A binder for this site on Group-specific protein has to cover exposed hydrophobic side chains that lie among charged ones, many of them acidic. Shielding greasy surface from water is generally favorable, but burying a charge without a partner is costly.

Target sequence: MEEIMFDPTAFDNLKVIVEGAVYDFDLHGDILVTDRKDMMDLASLSRIYHISFQLTEPFEPLVEATFSLSVDAKNLSGEILEVPQFTPGCEMKLAFSFPLEQPEVKCEEIETLMRSIWGKERMIMQKVSYEYNKQAISYHNKVEVLFQKAITEDHVDDLIAVISHMIETVRTIQHFLQK

Starting design, a helical minibinder of 90 residues: MTERQRRRIEFLRYFAFSAAYSVVWAVRGDPRLKRKFREAARAIREDPNFDVGVIEALRREFEGDPELAPLLRKTLRAARRLARAQARAR

The two are predicted to dock like this:
Amino acid sequence: MEEIMFDPTAFDNLKVIVEGAVYDFDLHGDILVTDRKDMMDLASLSRIYHISFQLTEPFEPLVEATFSLSVDAKNLSGEILEVPQFTPGCEMKLAFSFPLEQPEVKCEEIETLMRSIWGKERMIMQKVSYEYNKQAISYHNKVEVLFQKAITEDHVDDLIAVISHMIETVRTIQHFLQK
Amino acid sequence: MTERQRRRIEFLRYFAFSAAYSVVWAVRGDPRLKRKFREAARAIREDPNFDVGVIEALRREFEGDPELAPLLRKTLRAARRLARAQARAR
Repeated sequence: MEEIMFDPTAFDNLKVIVEGAVYDFDLHGDILVTDRKDMMDLASLSRIYHISFQLTEPFEPLVEATFSLSVDAKNLSGEILEVPQFTPGCEMKLAFSFPLEQPEVKCEEIETLMRSIWGKERMIMQKVSYEYNKQAISYHNKVEVLFQKAITEDHVDDLIAVISHMIETVRTIQHFLQK
Repeated sequence: MTERQRRRIEFLRYFAFSAAYSVVWAVRGDPRLKRKFREAARAIREDPNFDVGVIEALRREFEGDPELAPLLRKTLRAARRLARAQARAR
């Protein structure tokens, strides 16, 4: 039994651990936190937290990593009603955003690279976008790593390791982009 | 110290550290203030004899700041919880 019996959700505890791990790296100068948001959708009773960062050295090419944690009303309701098929916990998503040339060629290489880092069975999604202009097209790629299993307080040590692994993923993407 | 006490102290340390770093992030555009609050956050994270009075002084210094005052009140509450848990474990 946990000593903090009135802590509202596993979400708040997991958020604190992730924030602390990210802030440790910022404190020591390894990364720079670039964004943080904690949002509540009152219509759906869902909540999403994300924190974004980039490396301090090398700064270029610019790759922004984002850790996201979310929970919705179904997960909260399932805990209260004790639904047997329901697995309580939070959804985790990782994202890596960067400028990209020749997405037709590079996106398959990036998918292979991401699966080599995060596992062959990991769902990897990429969203390529550009701004229309008359001079040149500059592409932007957002790579998402999706985890299908719910994250609970039993995964605290794993979450700390995920942050370290995200930092190394940024380094790997930077190296790839410089080829 | 019991394993349960150790886990509680580690959680409270992460909580206090995260609260302190919300101030660091809020002042990130001012290098002097950023350094000041990073030093306070480092003390919470790394000093086993961390002095809560440091946070109390910072709260008083910035009590007129509508953005920082609530963040520092949260940080102070978290730092006090940590300090009490550490004292009980000794």

The structures and binding effects here were computed rather than measured, and are presumably sensible guesses by a structure prediction model. Every substitution was made in the binder, on the running best, which at first was the starting design.

Trial 1 combined S22->Y and R42->W. S22, in the binder's first helix, had grazed target R36, while R42, in the second, had rested on target L27. The variant came out far behind in the prediction. It had no reliable pose, so contacts could not explain the loss.

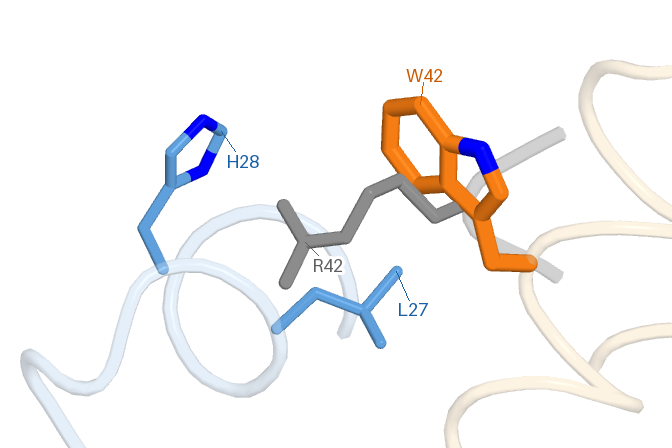
R42->W near target L27 and H28, with the old side chain gray, the new one orange and target residues blue. Each close-up shows one of several predicted models, with close polar atoms joined by dashes; the discussion ignores those that don't recur across predictions.

Trial 2 paired F15->R with S22->D, replacing a ring that lay against target V16 and the serine beside target R36. This design was predicted to bind better and became the running best. R15 still touched target V16, while D22 formed a salt bridge with target R36 and a hydrogen bond to target Y23. These bonds plausibly outweighed repulsion from nearby target E19, though the trial did not separate the substitutions.

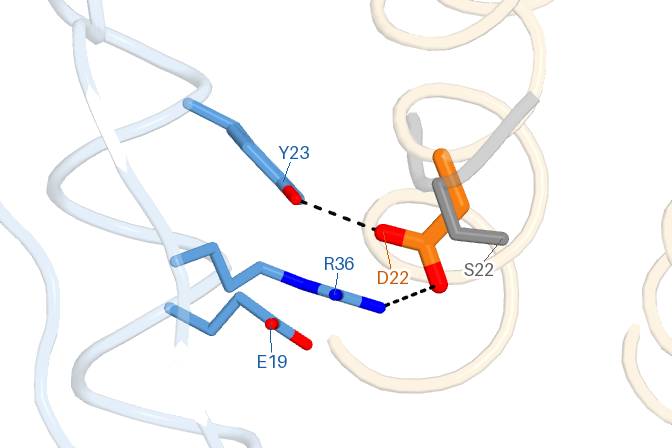
S22->D with target E19, Y23 and R36.

Trial 3 made F11->A and S18->W. F11 had covered target N13 and V16, and S18 had sat against target E19 and Y23, hydrogen-bonding to the former. Predicted binding was far worse, with no trustworthy pose. Lost hydrophobic surface at 11 or crowding at 18 could have been responsible.

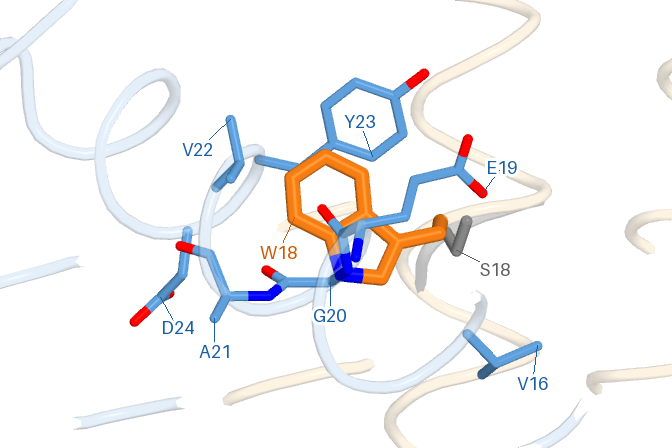
S18->W laid onto the earlier design's pose, among target residues including V16, E19, G20 and Y23.

Trial 4 introduced Y21->F and R45->D. Y21 had nestled against target Y23, D26 and L27, hydrogen-bonding to D26 and the L27 backbone, and R45 had formed a salt bridge with target D24. The pair fell far behind in the prediction and could not be placed confidently. Phenylalanine lacks the bonding hydroxyl, and aspartate would face another acid, so either may have hurt.

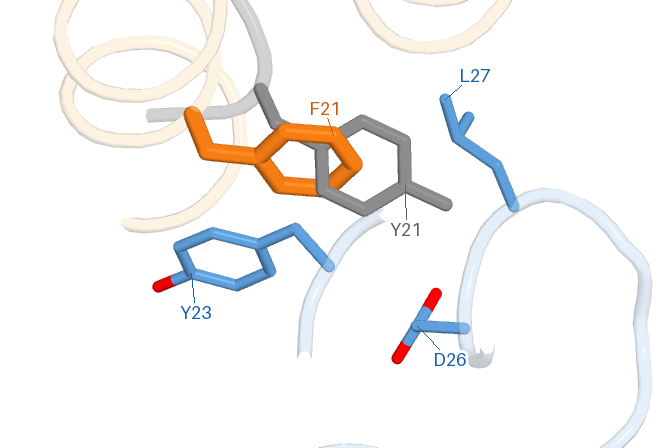
Y21->F with target Y23, D26 and L27.

In trial 5, R15->K changed the residue on target V16, and Y21->L replaced the tyrosine bonded to target D26 and L27. The result was predicted to bind far worse. The pose shifted, K15 found no stable partner, and L21 lay against target E19 and Y23 without the tyrosine's hydrogen bonds, which may have helped hold the helix in place.

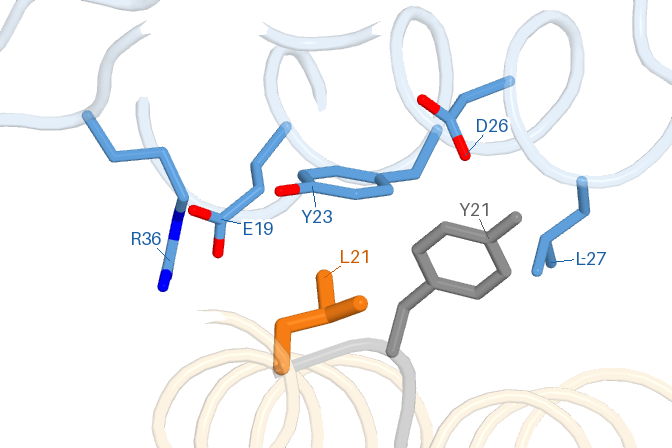
Y21->L with target E19, Y23, D26, L27 and R36.

Trial 6 changed the same tyrosine through Y21->S and added K74->R, at a position with no lasting target contact. It came out far behind in the prediction. No dependable pose emerged, but serine's hydroxyl probably could not reach as far as tyrosine's.

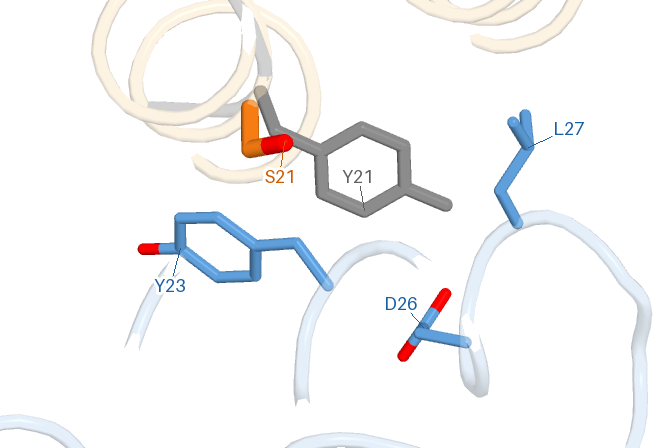
Y21->S laid onto the earlier design's pose, beside target Y23, D26 and L27.

Trial 7 joined F11->V to R15->L. Both old residues had touched target V16, and F11 also target N13. Binding was predicted to be much worse. L15 kept the contact with target V16, but V11 had no steady hold on the target, suggesting that valine was too short.

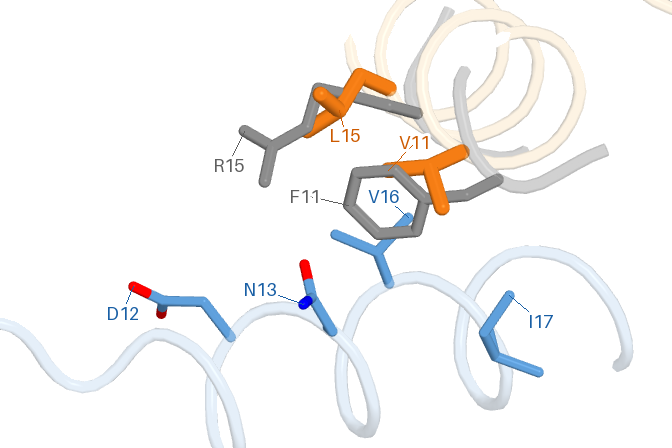
F11->V and R15->L with target D12, N13, V16 and I17.

Trial 8 made F11->L, again replacing the ring on target N13 and V16, and A57->E, at a position without a regular target partner. The variant came out ahead in the prediction, and both substitutions were carried forward. L11 met target N13 and I17, E57 stayed unengaged, and binder R15 gained a hydrogen bond to target N13, although binder E46 now lay near the like charge of target D24. Leucine may have offered reach that alanine and valine lacked, but its effect was not isolated.

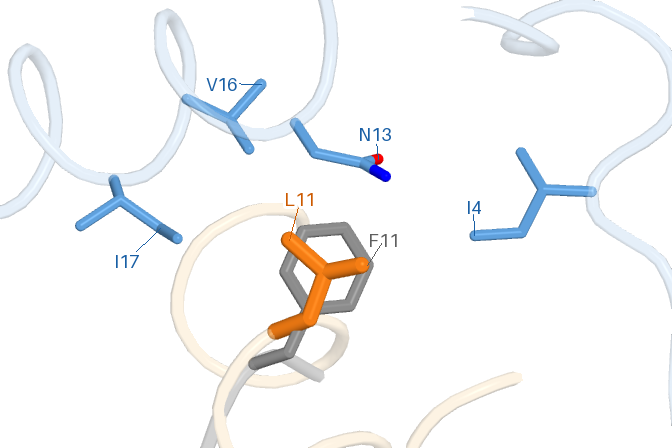
F11->L with target I4, N13, V16 and I17.

Trial 9 tested Y21->M alone, at the tyrosine spanning target Y23, D26 and L27. It was predicted to bind far worse. Methionine kept only the contact with target Y23, and binder D22 lost its hydrogen bond to that residue. Together with the earlier replacements, this suggested that position 21 needed both the ring and its hydroxyl.

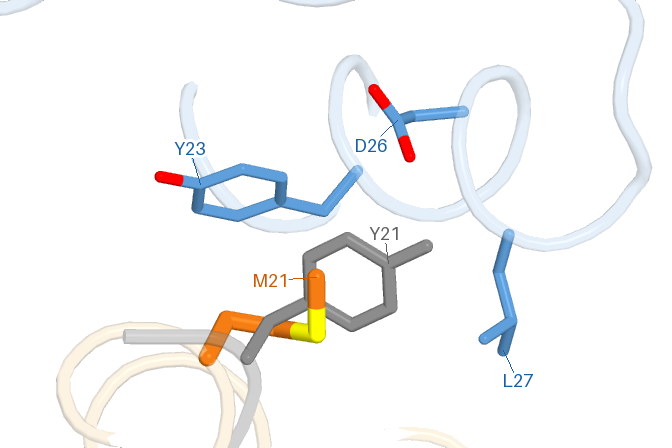
Y21->M with target Y23, D26 and L27.

Trial 10 combined D22->P and R42->D. D22 had bonded to target Y23 and R36, and R42 had leaned on target L27. The prediction put this variant far behind, without a settled pose. Proline can distort a helix, and an added acid may have been repelled by this acidic surface.

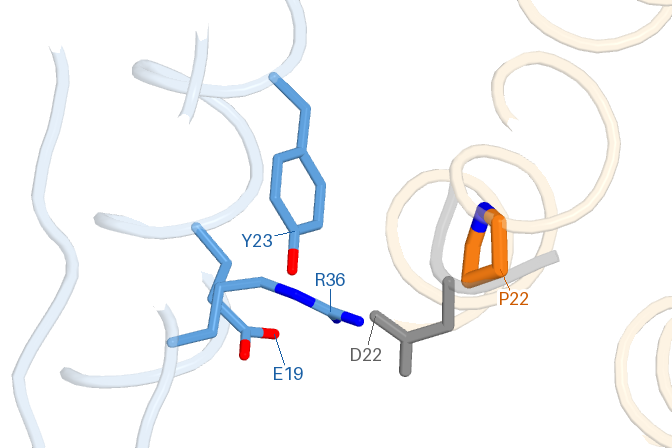
D22->P with target E19, Y23 and R36.

In trial 11, Y14->R replaced a ring on target I17 and G20, and W25->E replaced one lying along the target strand from V33 to R36. The design was predicted to bind much worse. R14 only brushed target V16, I17 and I160, while E25 touched just V33 of the strand and sat near the negative charge of target D26. Lost packing and repulsion probably outweighed a new hydrogen bond from binder R28 to the target V33 backbone.

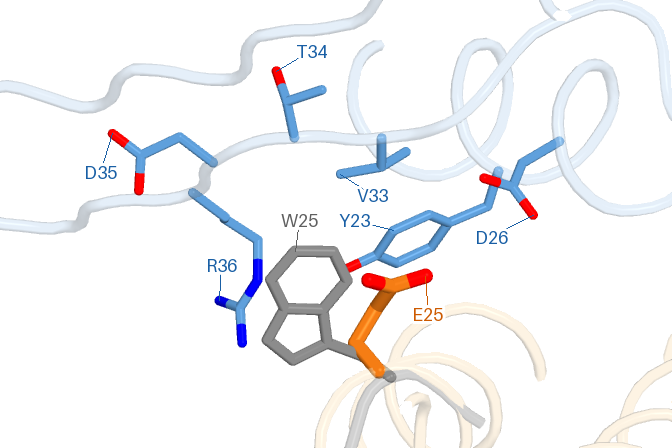
W25->E with target Y23, D26 and V33 through R36.

Trial 12 made R15->F, returning to the starting residue where arginine had touched target V16 and hydrogen-bonded to target N13. It came out ahead in the prediction and became the running best. The ring reached target F6, P8, D12 and V16, and covering this largely hydrophobic patch was apparently worth more than the hydrogen bond. By inference, the gain in trial 2 had probably come from S22->D.

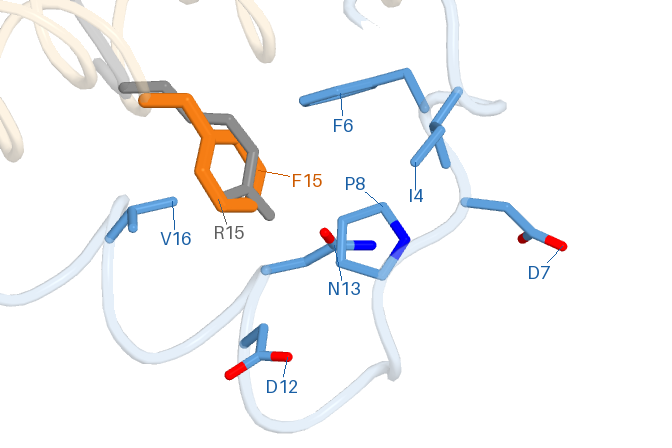
R15->F among target residues including F6, P8, D12, N13 and V16.

Trial 13 tried Y14->L, where tyrosine now covered target V16, I17 and G20. Predicted binding was about the same, and the running best kept Y14. Leucine still met target V16 and I17, so hydrophobic contact seemed to matter more here than the ring or hydroxyl.

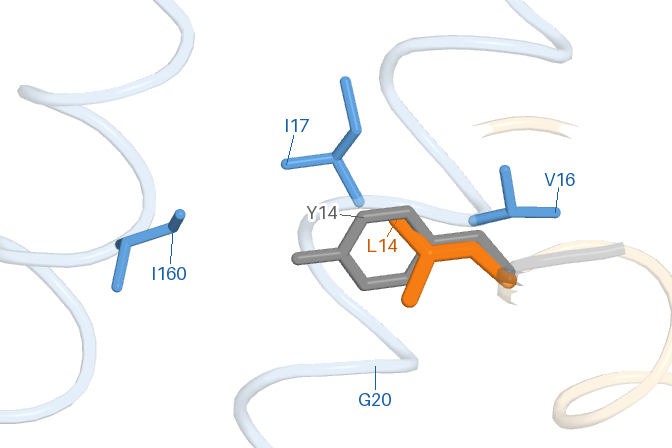
Y14->L with target V16, I17, G20 and I160.

Trial 14 made S18->I, at a serine touching target V16 and hydrogen-bonded to target E19. It landed far behind in the prediction. Isoleucine contacted target V16, E19, G20 and Y23 but lost the hydrogen bond, while binder L11 left target N13 and binder F15 left target P8 and D12. The extra bulk probably disturbed neighboring packing and covered an acid without offering it a partner.

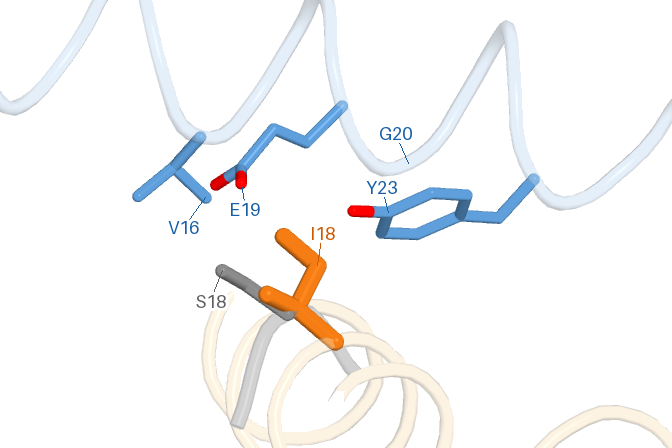
S18->I with target V16, E19, G20 and Y23.

Trial 15 paired R42->W with R45->Y. R42 had lain against target L27 and bonded to its backbone, and R45 had paired with target D24. The variant was predicted to bind far worse, and its placement was uncertain. Removing positive charge opposite an acidic helix was a plausible cause.

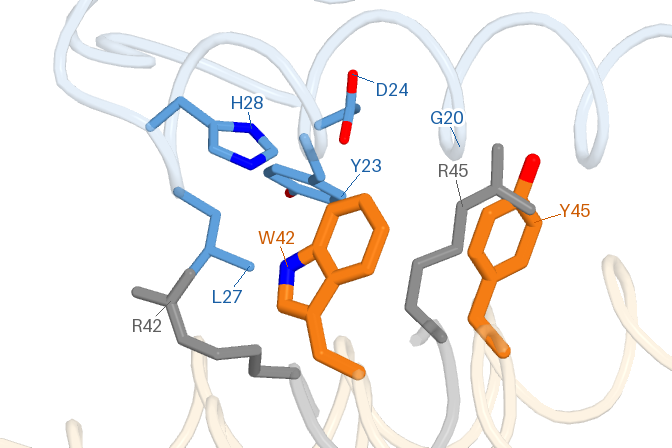
R42->W and R45->Y with target G20, Y23, D24, L27 and H28.

Trial 16 combined D22->P, at the salt bridge to target R36, with R84->N, where arginine had made no consistent target contact. It came out far behind in the prediction. P22 touched target R36 but could not pair with its charge, and binder W25 lost contact with target D35. Proline seemed the likelier cause, though it was not tested alone.

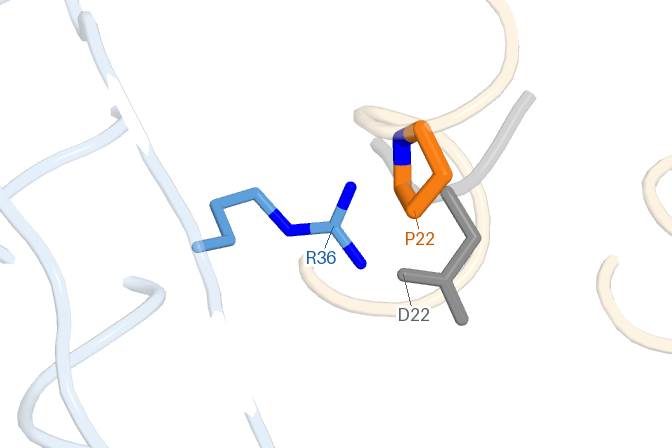
D22->P with target R36.

The best design overall came from trial 12. It differed from the start by F11->L, S22->D and A57->E, and was predicted to bind far better, with a confidently modelled interface.

Final sequence: MTERQRRRIELLRYFAFSAAYDVVWAVRGDPRLKRKFREAARAIREDPNFDVGVIEELRREFEGDPELAPLLRKTLRAARRLARAQARAR

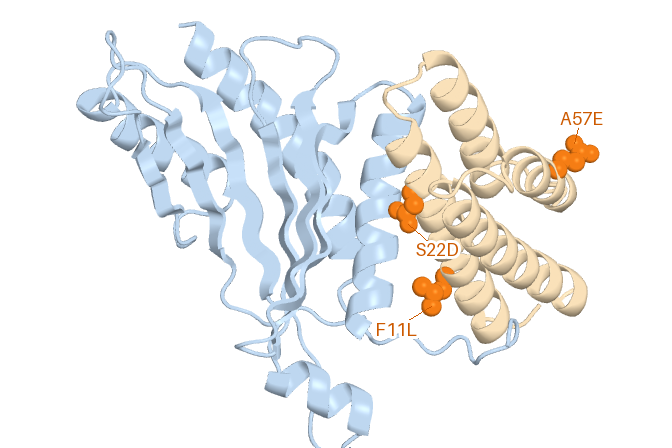
The whole final complex, with the target pale blue, the binder pale orange and side chains that differ from the start as orange spheres.

For this target, the predictions favor a first helix that lays hydrophobic side chains along the site: leucine at 11 against target F6, N13 and I17, tyrosine or leucine at 14 against target V16 and I17, and phenylalanine at 15 reaching target F6 and P8. Binder F17, never varied, covered target G20, Y23 and L27, and binder W25 covered the strand. Among these, the predictions favor specific polar partners: a small serine at 18 for target E19, tyrosine at 21 for target D26 and the L27 backbone, and aspartate at 22 for target R36. On the second helix they favor keeping arginines at 42 and 45, facing target L27 and D24.

The clearest things to avoid, as modelled, are bulk at binder position 18 and loss of the tyrosine at 21. Paired substitutions also argue, less directly, against short side chains at 11, proline at 22, an acid at 25, and acidic or aromatic replacements at 42 and 45.